The target is a bacterial phosphoadenosine phosphosulfate reductase.

Target sequence: MPRAQQQHMVPVQTMVDEAIDFIRAHEPPEGYFVAFSGGKDSIVMLELVRMAGVRHQAFYSATGIDPPEVVQFIRNQYPDVKWLRPKMTFWEGIRRHQPPFRMRRWCCDVLKKDPSKHIPLKSRCVGIRAEESVRRAARDRIDHAKLKQILFKPIFDWREWHVWDFIDGLGLAYPSLYDEGFDRIGCIICPFLCGKNTARIMRHKNRWPGSYRVFEKVVTDWWLNYRTEKQKKLYPEQCPEDYIRAWYRGFE

Starting minibinder sequence: SRERVREIIGRLKGRIATAEKFLAEYQKEYRETGSQEALRFTHNLQRWLRYLRTRLAQHQALLQ

All structures and changes in binding described here are computed rather than measured, and reflect how a structure prediction model rates each mutant's interface.

Problem: The starting design is the first parent, meaning the best design so far. E29R and R40S together replace binder Glu29, which pairs with target Arg203, and binder Arg40, which pairs with target Asp183 near Arg200. True or false: this mutant is predicted to bind less well than the parent.

Solution: True, far less well. The model cannot place it reliably on the target. Charge reversal at 29 and a lost salt bridge at 40 could both contribute, but their effects cannot be separated.

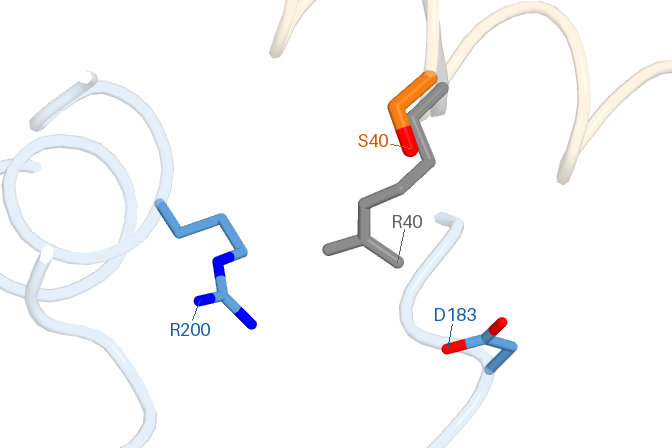
R40S beside target Asp183 and Arg200, with the old side chain gray, the new one orange and target residues blue. Throughout, dashed lines are the polar contacts of just the one model drawn; the text goes by what most predictions agree on, which may be fewer bonds.

Problem: Binder Tyr26, on helix 1, hydrogen-bonds to the backbone of target Glu180 and rests against Arg203. How should Y26W rank against the parent?

Solution: Far below it in predicted binding. No dependable binding mode emerges, perhaps because the indole is too bulky here.

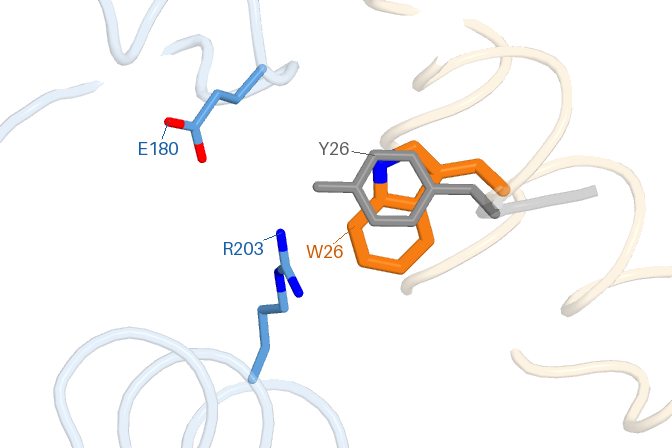
Y26W with target Glu180 and Arg203.

Problem: Binder Ala19, on helix 1, only grazes target Asp179. How does A19N compare with the parent in predicted affinity?

Solution: It falls far short, and its placement is uncertain. The helix may pass too close to the target to fit a larger, polar side chain.

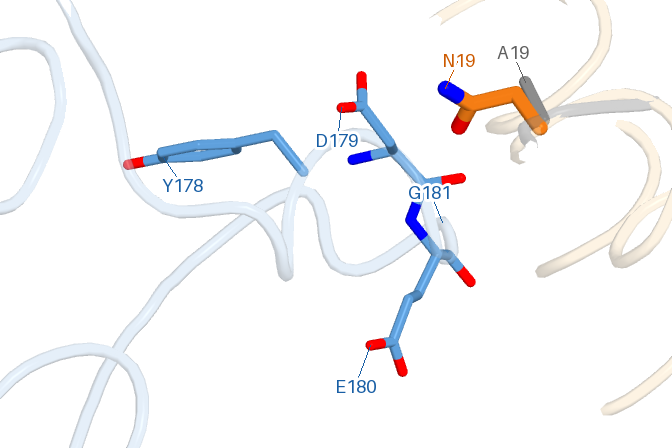
A19N laid onto the parent's pose, with target Tyr178, Asp179, Glu180 and Gly181.

Problem: Binder Arg15, on helix 1, lies against target Tyr174 and Asp179, making a hydrogen bond to the first and a salt bridge to the second. After R15V, how well is the binder expected to bind?

Solution: Much less well than before. The model finds no convincing complex, plausibly because valine cannot supply either polar interaction.

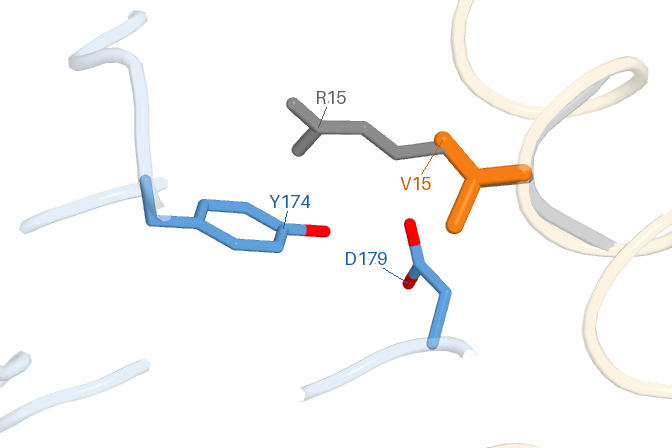
R15V laid onto the parent's pose, with target Tyr174 and Asp179.

Problem: R15W puts tryptophan in place of the same arginine against target Tyr174 and Asp179. Does it help or hurt?

Solution: It hurts predicted binding badly, again leaving the placement unresolved. Tryptophan can donate a hydrogen bond, but its large, rigid rings probably fit poorly.

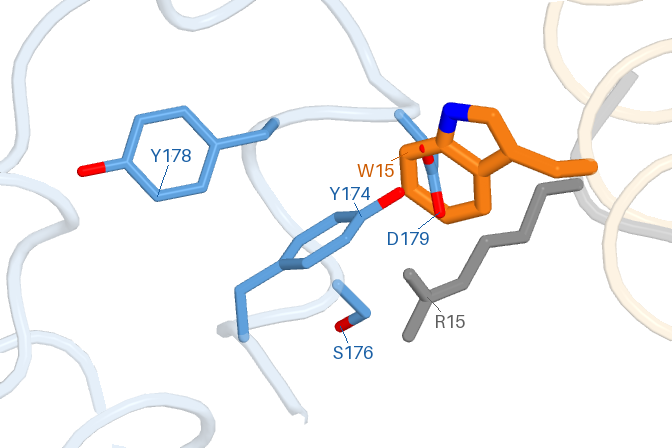
R15W laid onto the parent's pose, with target Tyr174, Ser176, Tyr178 and Asp179.

Problem: R15H offers target Tyr174 and Asp179 a histidine instead of that arginine. Is it likely to strengthen binding?

Solution: Yes, the predicted gain is large, and this mutant becomes the parent. His15 touches both residues and hydrogen-bonds to Asp179. Binder Ile8 and Arg11 now reach target Gly171, and binder Tyr51 bonds to target Asp165, while binder Asn44 loses touch with target Asp183. A compact polar ring may let helix 1 settle closer.

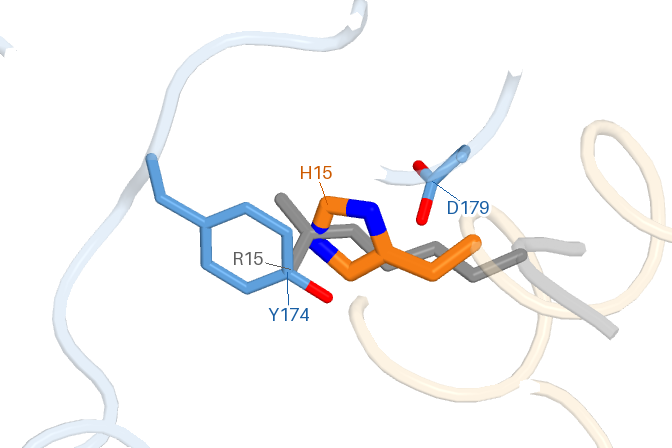
R15H with target Tyr174 and Asp179.

Problem: Y26N replaces the binder tyrosine that contacts target Glu180 and Arg203 and bonds to the Glu180 backbone. True or false: the mutant is predicted to bind less well than the parent.

Solution: False; predicted binding improves, and Y26N is carried forward. Asn26 hydrogen-bonds to target Arg203, and binder Phe41 gains contact with target Glu180. A small amide seems to suit this charged patch better than an aromatic ring.

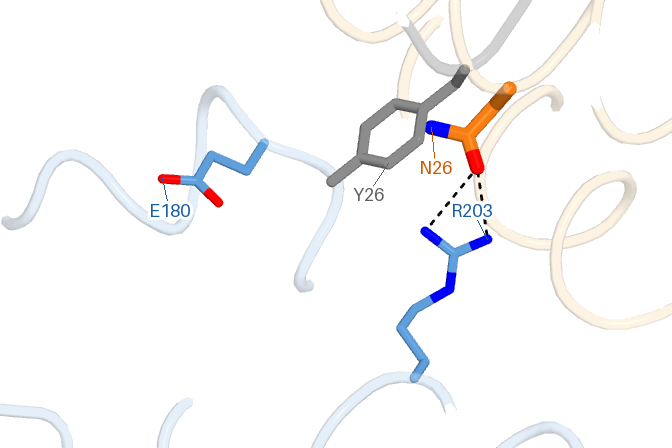
Y26N with target Glu180 and Arg203.

Problem: Binder Phe41, on helix 2, nestles against target Glu180, Gly181, Phe182 and Arg203. Where should F41V rank relative to the parent?

Solution: Far below it in modelled binding. Val41 reaches only target Arg203, which trades its bonds with binder Asn26 and Glu29 for a salt bridge with binder Glu37 and comes near the binder's like-charged Arg40. The phenyl ring probably both covers the target loop and positions Arg203.

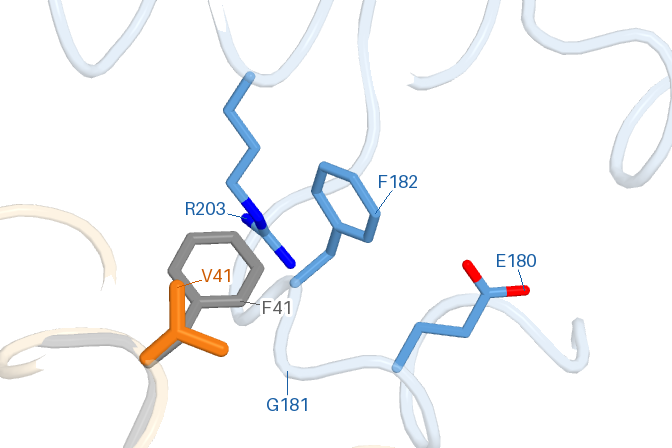
F41V with target Glu180, Gly181, Phe182 and Arg203.

Problem: Binder Glu37, on helix 2, leans on target Ala199, Arg200 and Arg203. How does the predicted affinity of E37N compare with the parent's?

Solution: It falls short. Asn37 keeps the first two contacts but misses Arg203, and binder Phe41 loses target Glu180. Shorter reach or lost charge could be responsible.

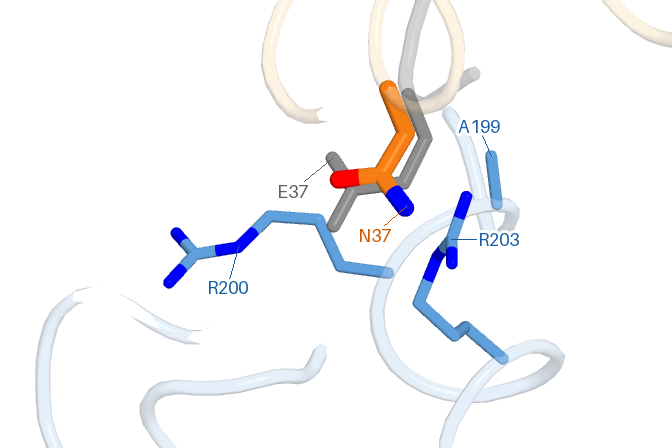
E37N with target Ala199, Arg200 and Arg203.

Problem: F41L puts leucine where the binder's phenyl ring meets target Glu180, Gly181, Phe182 and Arg203. How well is this mutant expected to bind?

Solution: Far less well than the parent. Leu41 makes no lasting target contact, the binder shifts, and salt bridges from binder Glu29 to target Arg203 and binder Arg55 to target Asp165 disappear. Hydrophobicity alone apparently cannot replace the ring's broad, flat face.

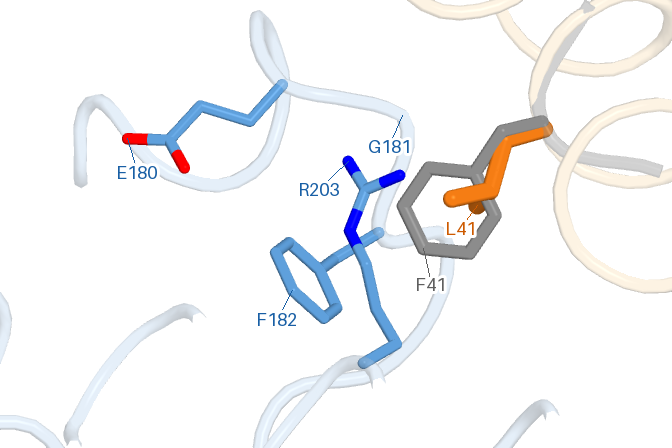
F41L with target Glu180, Gly181, Phe182 and Arg203.

Problem: Binder Gln58, on helix 2, has no consistent contact with the target. Does Q58S help or hurt?

Solution: Neither; predicted binding is about the same, and the parent stays. Serine also makes no stable contact, which likely explains the tolerance.

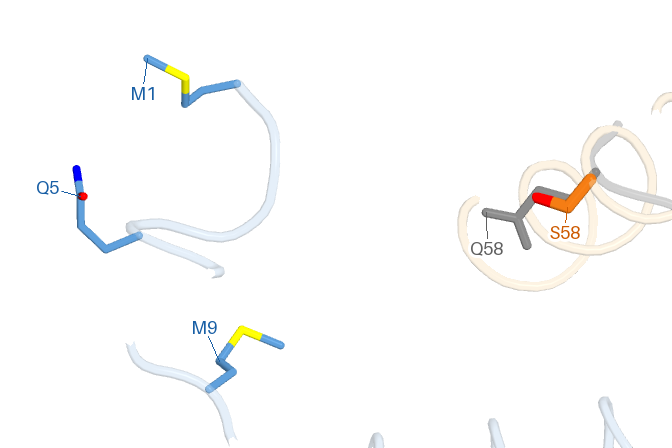
Q58S with target Met1, Gln5 and Met9.

Problem: Binder His15 and Trp48 both touch target Tyr174 and hydrogen-bond to Asp179. Trp48, on helix 2, also meets target Trp164. Is H15Y together with W48V likely to strengthen binding?

Solution: No, it is predicted to weaken it greatly. No reliable complex emerges, and this pair alone cannot show which mutation is responsible.

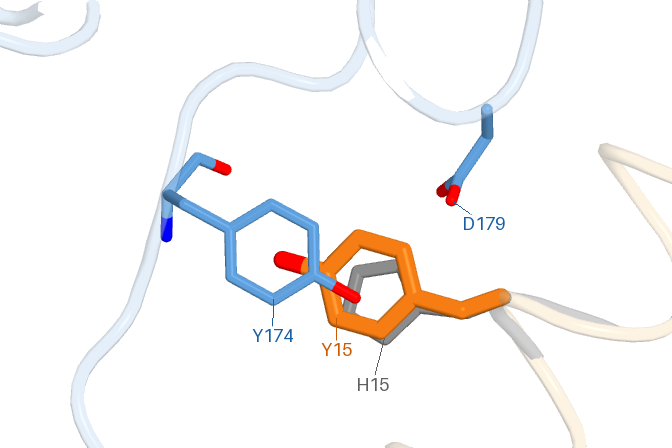
H15Y from the double mutant, laid onto the parent's pose, with target Tyr174 and Asp179.

Problem: H15Y alone changes the binder's ring against target Tyr174 and Asp179. True or false: the mutant is predicted to bind less well than the parent.

Solution: True, by a wide margin, and its placement is again uncertain. H15Y thus does severe harm without W48V. Like tryptophan, tyrosine is probably too large a ring for this site.

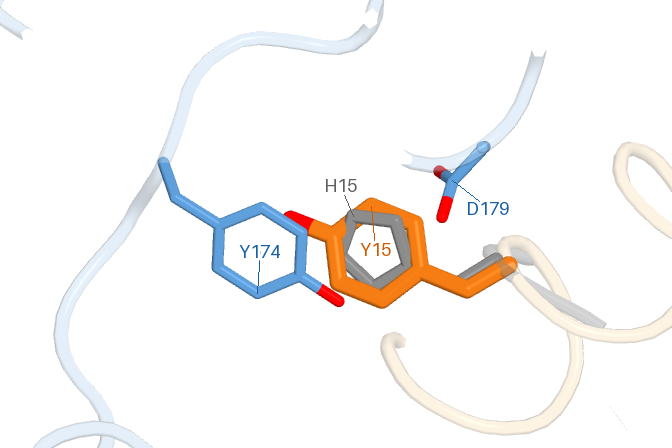
H15Y alone, laid onto the parent's pose, with target Tyr174 and Asp179.

Problem: On helix 2, binder Trp48 contacts target Trp164, Tyr174 and Asp179, while binder Arg55 forms salt bridges with target Asp165 and Asp168. How should W48R with R55S rank against the parent?

Solution: Above it in predicted binding, so both mutations are kept. Arg48 lies against target Trp164, pairs with Asp168 and hydrogen-bonds to Tyr174, while Ser55 still touches Asp168. Binder Ile8, Leu12 and Arg47 gain contacts with target Leu170, Asp168 and Glu160, respectively, and binder Tyr51 loses its hydrogen bonds to target Trp164 and Asp165. Arg48 may take over the charge pairing from position 55, but neither mutation can be credited alone.

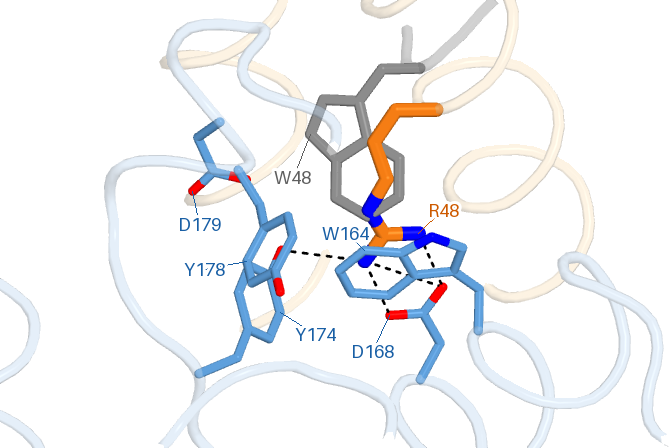
W48R with target Trp164, Asp168, Tyr174, Tyr178 and Asp179.

Problem: E37Q removes the charge from the binder glutamate beside target Ala199, Arg200 and Arg203. How does its predicted affinity compare with the parent's?

Solution: It matches closely, and the parent is retained. Gln37 touches target Ala199 and Arg200, and its backbone hydrogen-bonds to Arg203, although binder Glu29 loses its salt bridge. Taken with E37N, this suggests that length matters more than charge here.

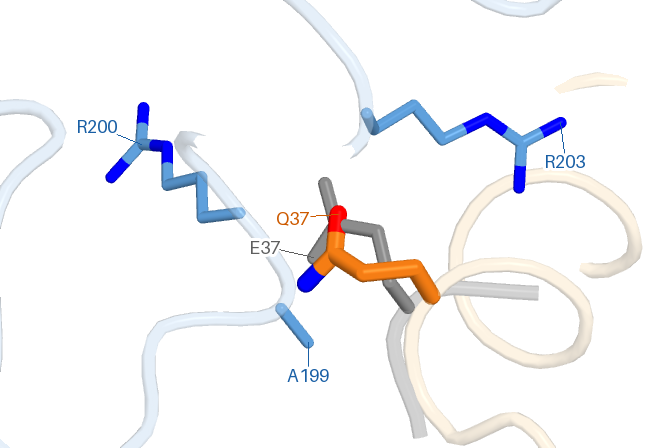
E37Q with target Ala199, Arg200 and Arg203.

Problem: Binder Arg4, on helix 1, hydrogen-bonds to the backbone of target Leu170. After R4K, how well is the binder expected to bind?

Solution: About as well as before, and the mutation is not kept. Lys4 only brushes Leu170, so this peripheral hydrogen bond probably contributes little.

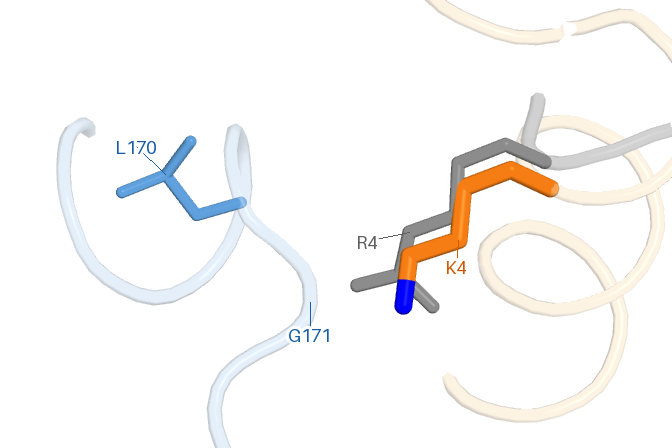
R4K with target Leu170 and Gly171.

The best design overall carries R15H, Y26N, W48R and R55S. It has a confidently modelled interface and is predicted to bind far better than the starting design.

Its sequence: SRERVREIIGRLKGHIATAEKFLAENQKEYRETGSQEALRFTHNLQRRLRYLRTSLAQHQALLQ

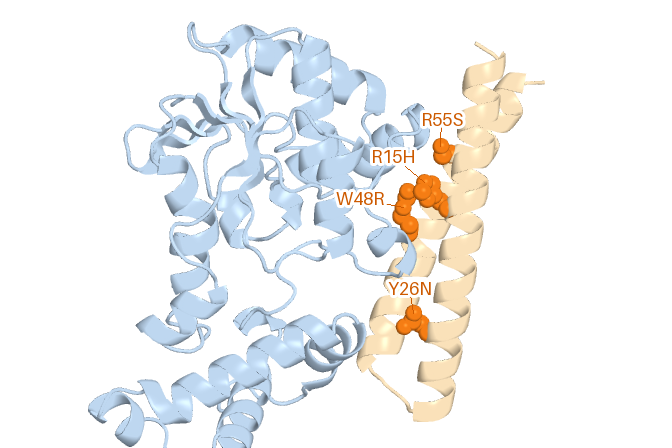
The whole final complex, with the target pale blue, the binder pale orange and side chains that differ from the start as orange spheres.

Against this largely acidic site, the predictions favor a close fit to the target stretch from Tyr174 to Asp183. On binder helix 1, that means histidine at 15 to hydrogen-bond with target Tyr174 and Asp179, a small alanine at 19, and asparagine at 26 to bond with target Arg203. On helix 2, they favor phenylalanine at 41 over target Gly181 and Phe182, the reach of glutamate or glutamine at 37, and arginine at 48 combined with serine at 55 beside target Asp168. Binder positions 4 and 58 tolerate the mutations tried.

The predictions disfavor valine or large aromatic rings at 15, asparagine at 19 or 37, tryptophan at 26, smaller aliphatic side chains at 41, and disrupting the salt bridges of binder Glu29 and Arg40 together.